Side-chain swaps in a minibinder against GlvB

The binder covered a patch of strands and adjoining loops on the EIIB domain of GlvB, a phosphotransferase component from Shigella flexneri. The strands presented two arginines, a histidine and a phenylalanine, and the loops mostly small or aliphatic side chains. Every structure here was computed, and every outcome is a prediction from a modelled interface rather than a measurement.

The target sequence: LDQAAGILQALGGVGNISSINNCATRLRIALHDMSQTLDDEVFKKLGAHGVFRSGDAIQVIIGLHVSQLREQLDSLINSHQSA

The starting minibinder, 94 residues long: SDKYVREAREILNKAVELFNNGEIDDEEFAFMLVDALITVGMSKDEKEKKQLINKIKKEAKGASPRKARAVIELANAPKITGALAGKAIDVIHN

The predicted pose of the binder on its target:
Amino acid sequence: LDQAAGILQALGGVGNISSINNCATRLRIALHDMSQTLDDEVFKKLGAHGVFRSGDAIQVIIGLHVSQLREQLDSLINSHQSA
Amino acid sequence: SDKYVREAREILNKAVELFNNGEIDDEEFAFMLVDALITVGMSKDEKEKKQLINKIKKEAKGASPRKARAVIELANAPKITGALAGKAIDVIHN
Repeated sequence: LDQAAGILQALGGVGNISSINNCATRLRIALHDMSQTLDDEVFKKLGAHGVFRSGDAIQVIIGLHVSQLREQLDSLINSHQSA
Repeated sequence: SDKYVREAREILNKAVELFNNGEIDDEEFAFMLVDALITVGMSKDEKEKKQLINKIKKEAKGASPRKARAVIELANAPKITGALAGKAIDVIHN
């Protein structure tokens, strides 16, 4: 949960996320504004193995627990929007 | 014992399992191998890192030639960086 909250903040917060999904090991996030994301080192301190940016999309290499992390991110996003 | 080597090995083993079972296609298999390379590239245990990179290169030959070449070129880089991984991902996807 701390990892998910930290990644959400590093992405520029809920308002910056256009969409989020995952592959087998990577989060794939479409953003409204890439400049609001924090540095790669922040993601790495949060447990990411790597970060790849292209256009308005960011991919965060997490590993085999990525689907669980994506579910945690979805929960945080839904909770923020419902509050 | 090195956490990056252990995790990368788990990714590799899962990629091979899923690919052999038909649960992922050639493109996703190659993506998982890139992810394993990025992960093991963070290890400071040079012996285990080299051994696992060589195993990843061997398994990459199971992908189509263009995708296998992209993975192997990344694996052979002096330093496996996010920028190089991104180029490999672009080649694999296109």

The binder's helix 2 ran across target residues A24, T25, R26, I61 and H49, while helix 1 met T25, H49 and L64. A script chose the swaps and made each mutant from the best design so far, which I call the template. All swaps were in the binder.

The first mutant was D35S/T39I/M42K, on helix 2. D35 had hydrogen-bonded to target T25, paired with R26 and touched I61, while T39 and M42 lay against target H49. Predicted binding improved greatly, and this became the template. S35 kept only T25, I39 stayed on H49, and K42 added hydrogen bonds to that histidine's side chain and backbone. A better grip on H49 probably outweighed the lost salt bridge, though the swaps' shares were not separated.

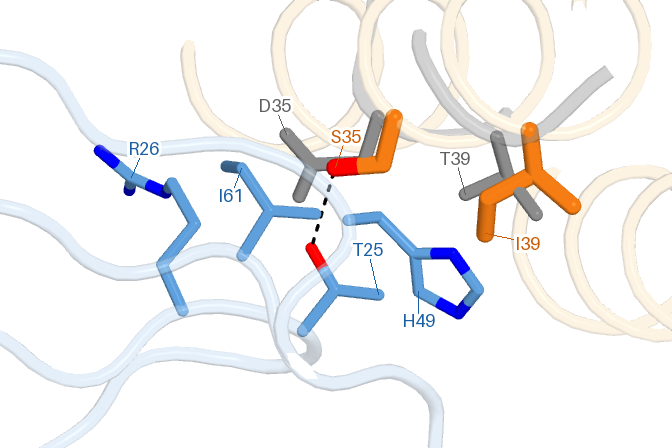
D35S and T39I by target T25, R26, H49 and I61, with old side chains gray, new ones orange and target residues blue. Only one of the repeated predictions is pictured each time, with dashes for its possible hydrogen bonds; only those that persist from model to model count as bonds in the text.

S35D reverted the serine bonded to target T25. In modelled binding the mutant was essentially unchanged, so the template stayed. The aspartate regained target R26 and I61, but binder E28 lost its own salt bridge to R26 and its bond to the target A24 backbone. One acid may simply have displaced another.

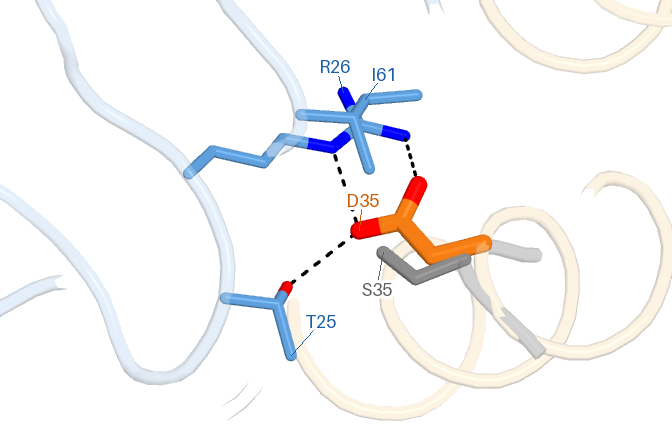
S35D beside target T25, R26 and I61.

E10A/S35D/G82L combined that reversion with swaps at E10, which leaned on target L64, and G82 on helix 5, which only grazed target F52. The predicted outcome was a slight gain of affinity, and all three were carried forward. D35 again paired with R26, A10 largely let go of L64, and L82 settled against target G50 and F52. Since S35D alone had been neutral, burying leucine against the ring was a plausible cause, though E10A may have contributed.

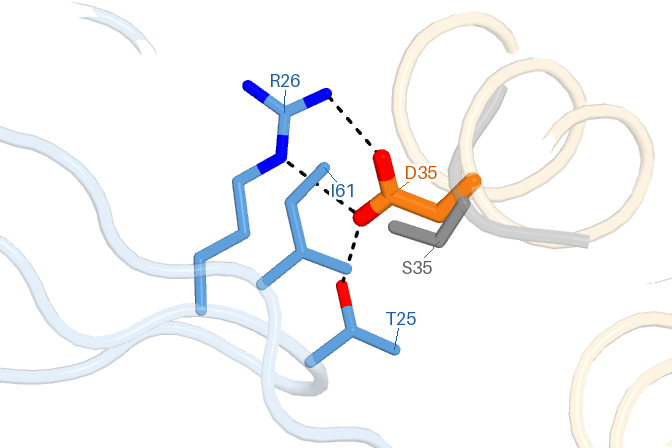
S35D within the triple mutant, with target T25, R26 and I61.

Next came K14V/I39T/L82W, at residues resting on target L64, H49 and F52 respectively. It was predicted to hurt binding badly and was dropped. No reliable pose emerged, so there were no new contacts to read. Shortening two side chains while enlarging a third may have disturbed all three contacting helices at once.

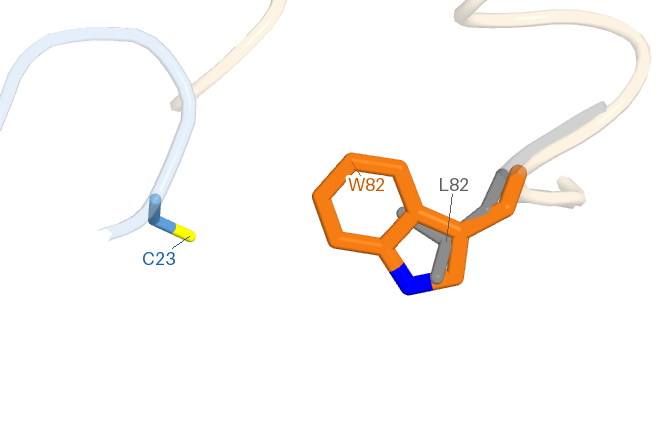
L82W and target C23, with the old binder laid onto the new pose.

In F31D/I38V/A85V, F31 had only brushed target R26 and R28, I38 lay on target F52, and A85 scarcely reached that ring. Relative to the template, the computed interaction was stronger, and the mutant took its place. D31 formed salt bridges with both arginines and bonded to R26 through its own backbone, V38 met target H49, and V85 reached F52. A polar group probably suited the arginines better than a phenyl ring, although that swap was not isolated.

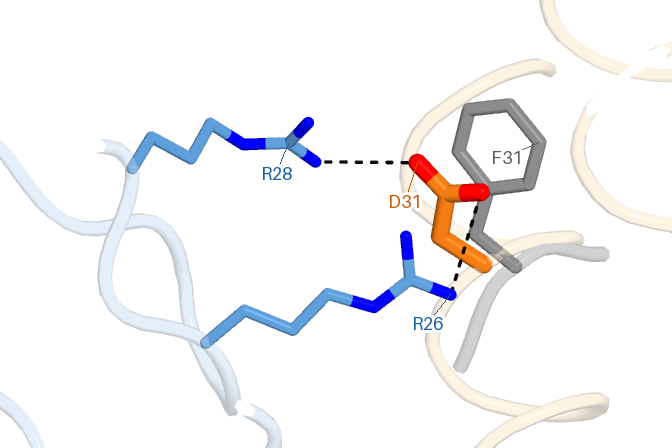
F31D with target R26 and R28.

I11V/K14M/I39S altered I11 and K14, both against target L64 with I11 also on T25, and I39, against target H49. By the model's account it likely diminished binding severely, and the template stood. The binder could not be placed with confidence. Both mutants that had lost a clear pose changed K14 and made position 39 small and polar, so either could have been responsible.

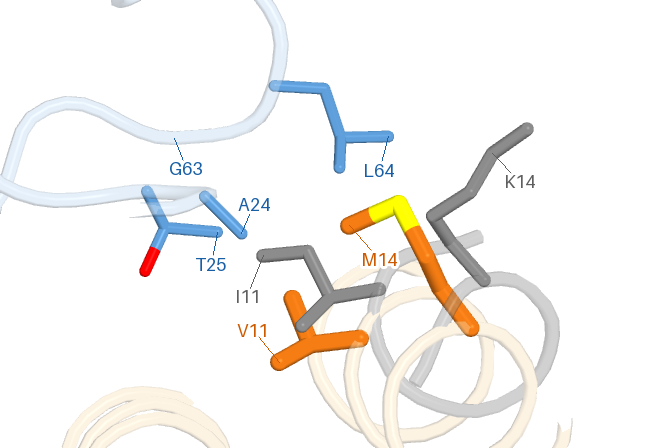
I11V and K14M near target A24, T25, G63 and L64.

V38L/I39Q/K42Y changed three residues gathered around target H49. In the model this seemed to hurt binding, and it was not kept. L38 touched target H49 and I61, and Q39 hydrogen-bonded to H49, but Y42 retained only the backbone bond. Binder E7 also lost its bond to H49, and L82 left target F52. The histidine apparently preferred its earlier arrangement of nonpolar and polar neighbours.

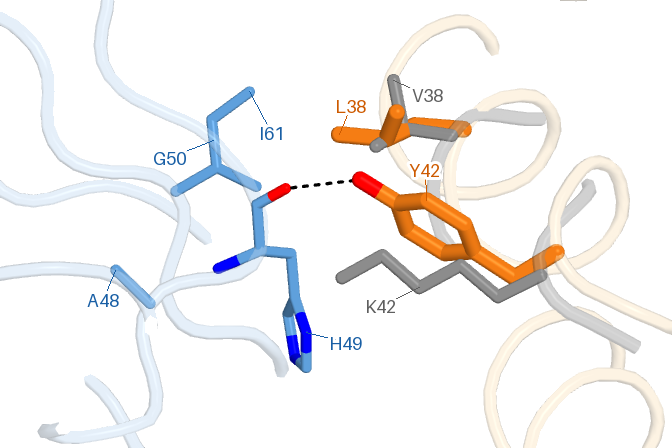
V38L and K42Y around target A48, H49, G50 and I61.

V38L/G86L enlarged the valine on target H49 and a glycine at the fringe of target F52. As for predicted binding, the mutant was about level with the template, which was retained. L38 still lay on H49 and L86 reached F52, while binder D35 stopped leaning on target T25. Both positions seemed to have room for leucine without needing it.

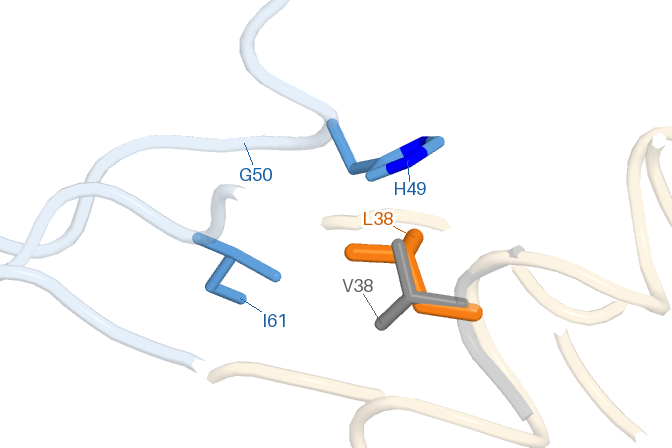
V38L beside target H49, G50 and I61.

G86E put an acid in place of the same glycine near target F52. The prediction was no real change in affinity, and the glycine stayed. E86 lay against the ring and binder V38 picked up target I61, so added contact here did not appear to be enough by itself.

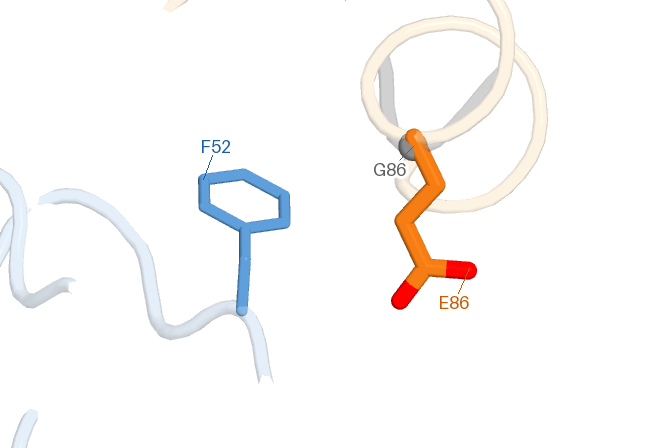
G86E next to target F52.

Then there was E28V/K42L/V85F. E28 had bonded to the target A24 backbone, K42 to target H49, and V85 had touched target F52. The mutant was predicted to hurt binding and was set aside. F85 spread over target R26, F52 and I61, but V28 and L42 could not make the old hydrogen bonds, and binder D31 lost its backbone bond to R26 and its salt bridge to target R28. Extra nonpolar contact probably failed to repay those polar losses.

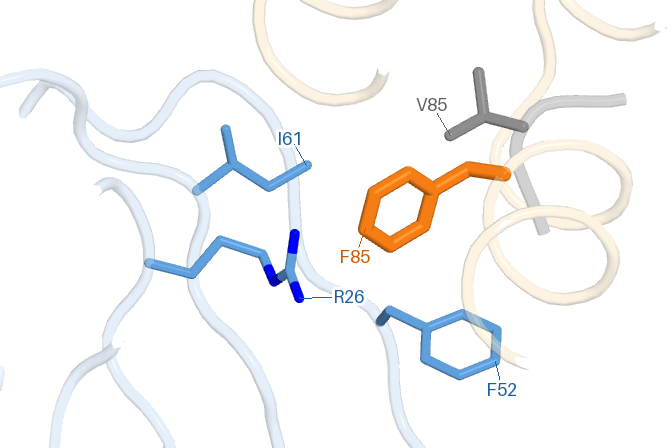
V85F among target R26, F52 and I61.

D31N/G86K neutralised the aspartate paired with target R26 and R28 and again replaced the glycine near target F52. Against the template, the modelled interaction was slightly stronger, and both swaps were adopted. N31 exchanged the salt bridges for a hydrogen bond to R26 while keeping the backbone bond, and K86 rested on F52. Position 31 apparently needed no charge, though the contacts did not say which swap gave the edge.

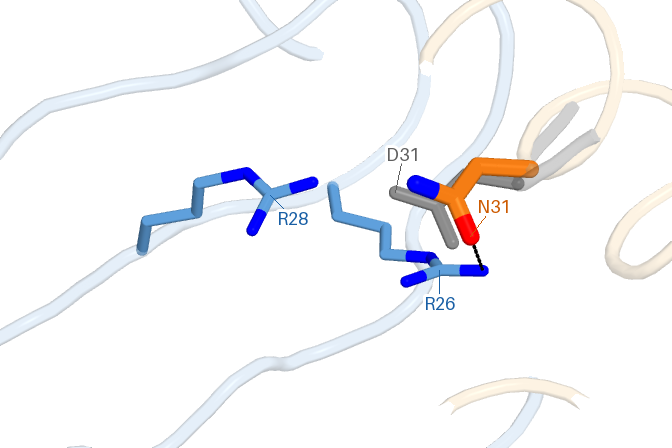
D31N with target R26 and R28.

In E28D/I39S/K86W, E28 had contacted target C23 and A24, I39 target H49, and K86 target F52. The model suggested greatly diminished binding, so none was kept. The binder took a different pose, with W86 against target D40, K44 and A48 through V51, D28 engaging target A24 through R26, and S39 holding nothing steadily. Losing the isoleucine and adding a bulky indole may both have encouraged the shift.

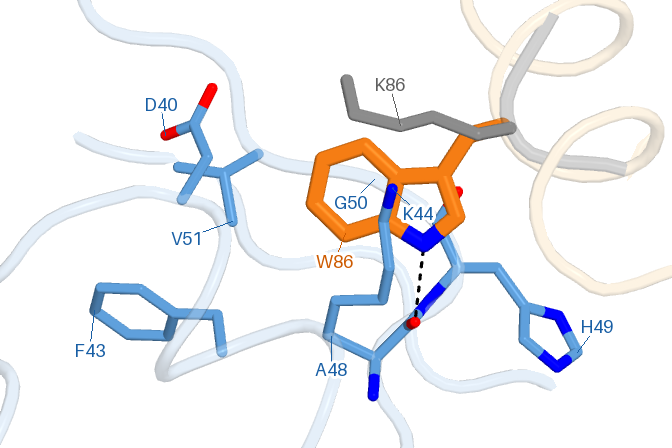
K86W with target D40, F43, K44 and A48 through V51, the old binder laid onto the new pose.

V85A trimmed a valine lying on target F52. It looked neutral for predicted binding, and the template kept valine. Alanine still touched the ring, and binder K42 lost its bond to the target H49 side chain without evident net cost. This suggested that A85V had contributed little earlier.

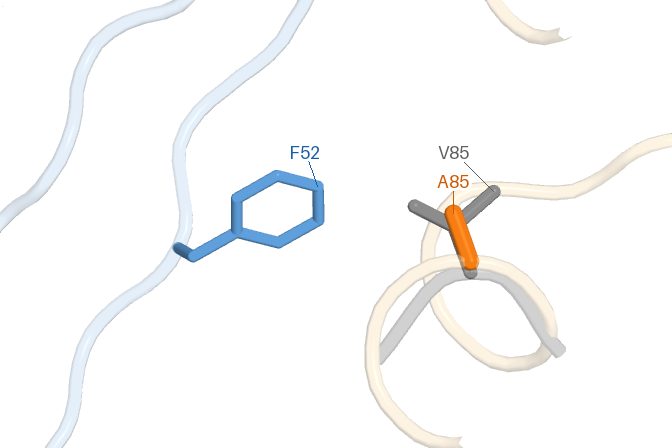
V85A beside target F52.

H93E replaced a histidine near the end of helix 5 that had no lasting contact with the target. Computed binding improved, and this became the template. E93 formed salt bridges with target R26 and R28 and a hydrogen bond to Q59. Here a single swap earned the credit, most likely by bringing a carboxylate to arginines that position 31 no longer countered with a charge.

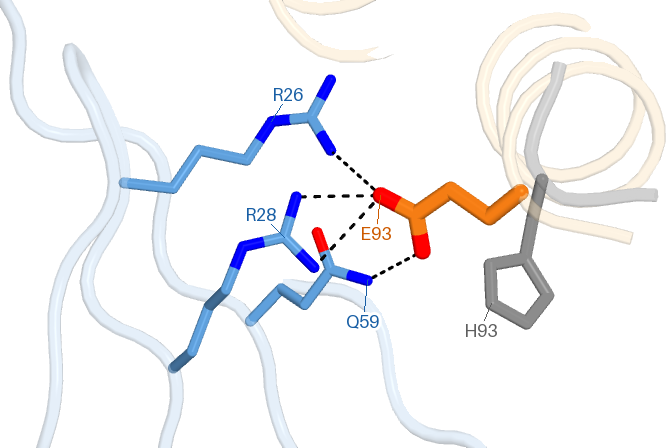
H93E with target R26, R28 and Q59.

I89L changed a helix 5 residue nestled against target R26 and F52. The predicted result was a loss of affinity, and isoleucine stayed. Leucine touched the same pair, but binder E93 lost its bond to target Q59 and V38 came off target H49. As the two side chains are isomers, the branching probably mattered to how the helices were seated.

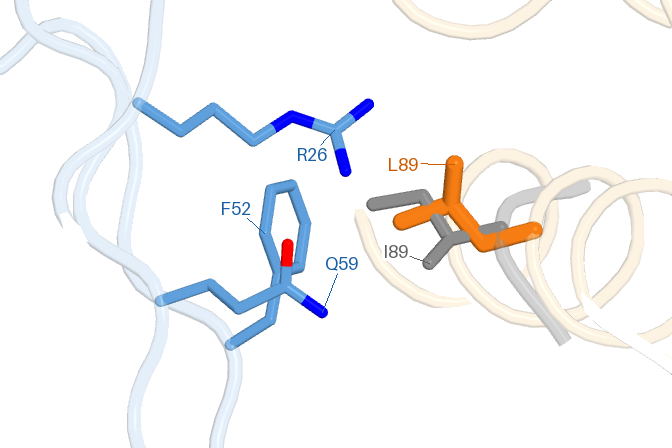
I89L near target R26, F52 and Q59.

Consider next N31W/L82W/E93W. N31 had bonded to target R26, L82 had rested on target F52, and E93 had held target R26, R28 and Q59. The expected harm to binding was large, and the mutant was discarded. Each tryptophan found target surface: W31 on R26, F52 and Q59, W82 on G50 through F52, and W93 on S54 and A57. But the hydrogen bonds and salt bridges from positions 31 and 93 were gone, and bulk was presumably a poor substitute.

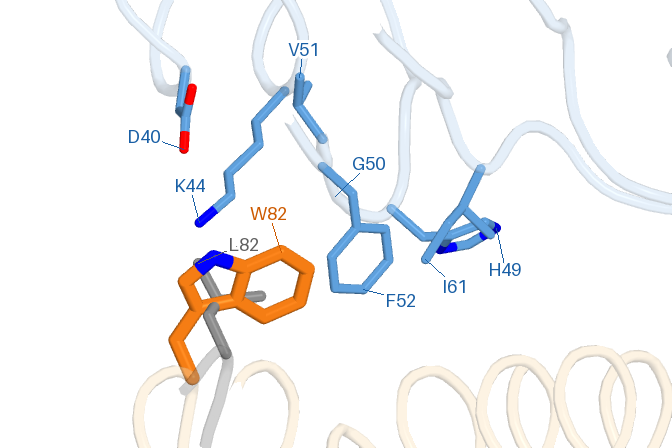
L82W among target D40, K44, H49 through F52, and I61.

N31D/K42Q/E93Q changed those same two partners of the target arginines, along with the lysine bonded to target H49. Compared with the template, the predicted interaction was slightly weaker, so nothing was carried forward. Q93 kept only the bond to target Q59, Q42 only the bond to the H49 side chain, and binder L82 and V85 left target F52. D31 paired with both arginines again, which may have cushioned the loss.

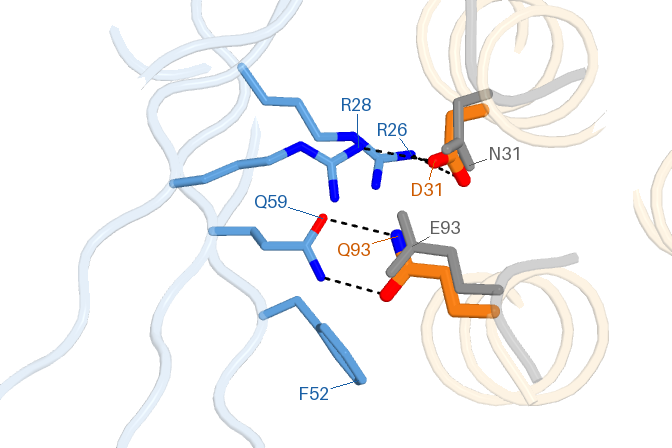
N31D and E93Q with target R26, R28, F52 and Q59.

M32L/L82D replaced the methionine on target A24 and T25 and the leucine on target F52. Going by the model, it likely reduced binding, and the template held. L32 kept both contacts, though binder E28 lost its bond to the A24 backbone. D82 left F52 and paired with target K44, close to the like charge of target D40. I suspect the aspartate more, but neither swap was tested alone.

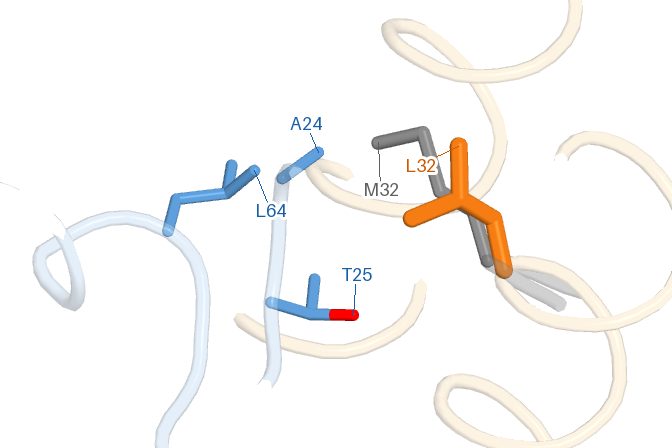
M32L beside target A24, T25 and L64.

The best design overall was the template produced by H93E, which differed from the start by E10A/F31N/I38V/T39I/M42K/G82L/A85V/G86K/H93E. It was predicted to bind far better than the start, with a confidently modelled interface.

Its sequence: SDKYVREARAILNKAVELFNNGEIDDEEFANMLVDALVIVGKSKDEKEKKQLINKIKKEAKGASPRKARAVIELANAPKITLALVKKAIDVIEN

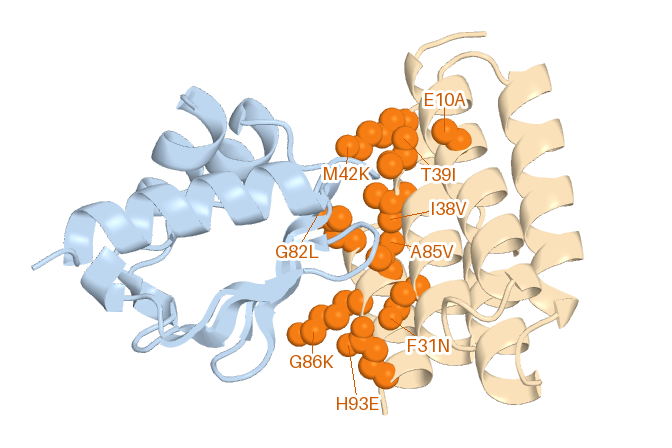
The whole final complex, with the target pale blue, the binder pale orange and side chains that differ from the start as orange spheres.

Around target H49, the predictions favored isoleucine at binder position 39, with hydrogen bonds from K42 and E7. Every mutant that made 39 polar fared worse, though always alongside other swaps. At target R26 and R28 they favored polar partners: glutamate at 93, the clearest single gain, and asparagine or aspartate at 31. At 35, aspartate and serine served about equally.

Over target F52 they favored aliphatic side chains, particularly isoleucine at 89 and probably leucine at 82. Positions 38, 85 and 86 tolerated modest changes, while binder I11, K14, E28 and M32 covered the target loops and were never bettered. The predictions argued against an acid at 82 near target D40, against tryptophans in the combinations tried, and against trading hydrogen bonds and salt bridges for more nonpolar contact.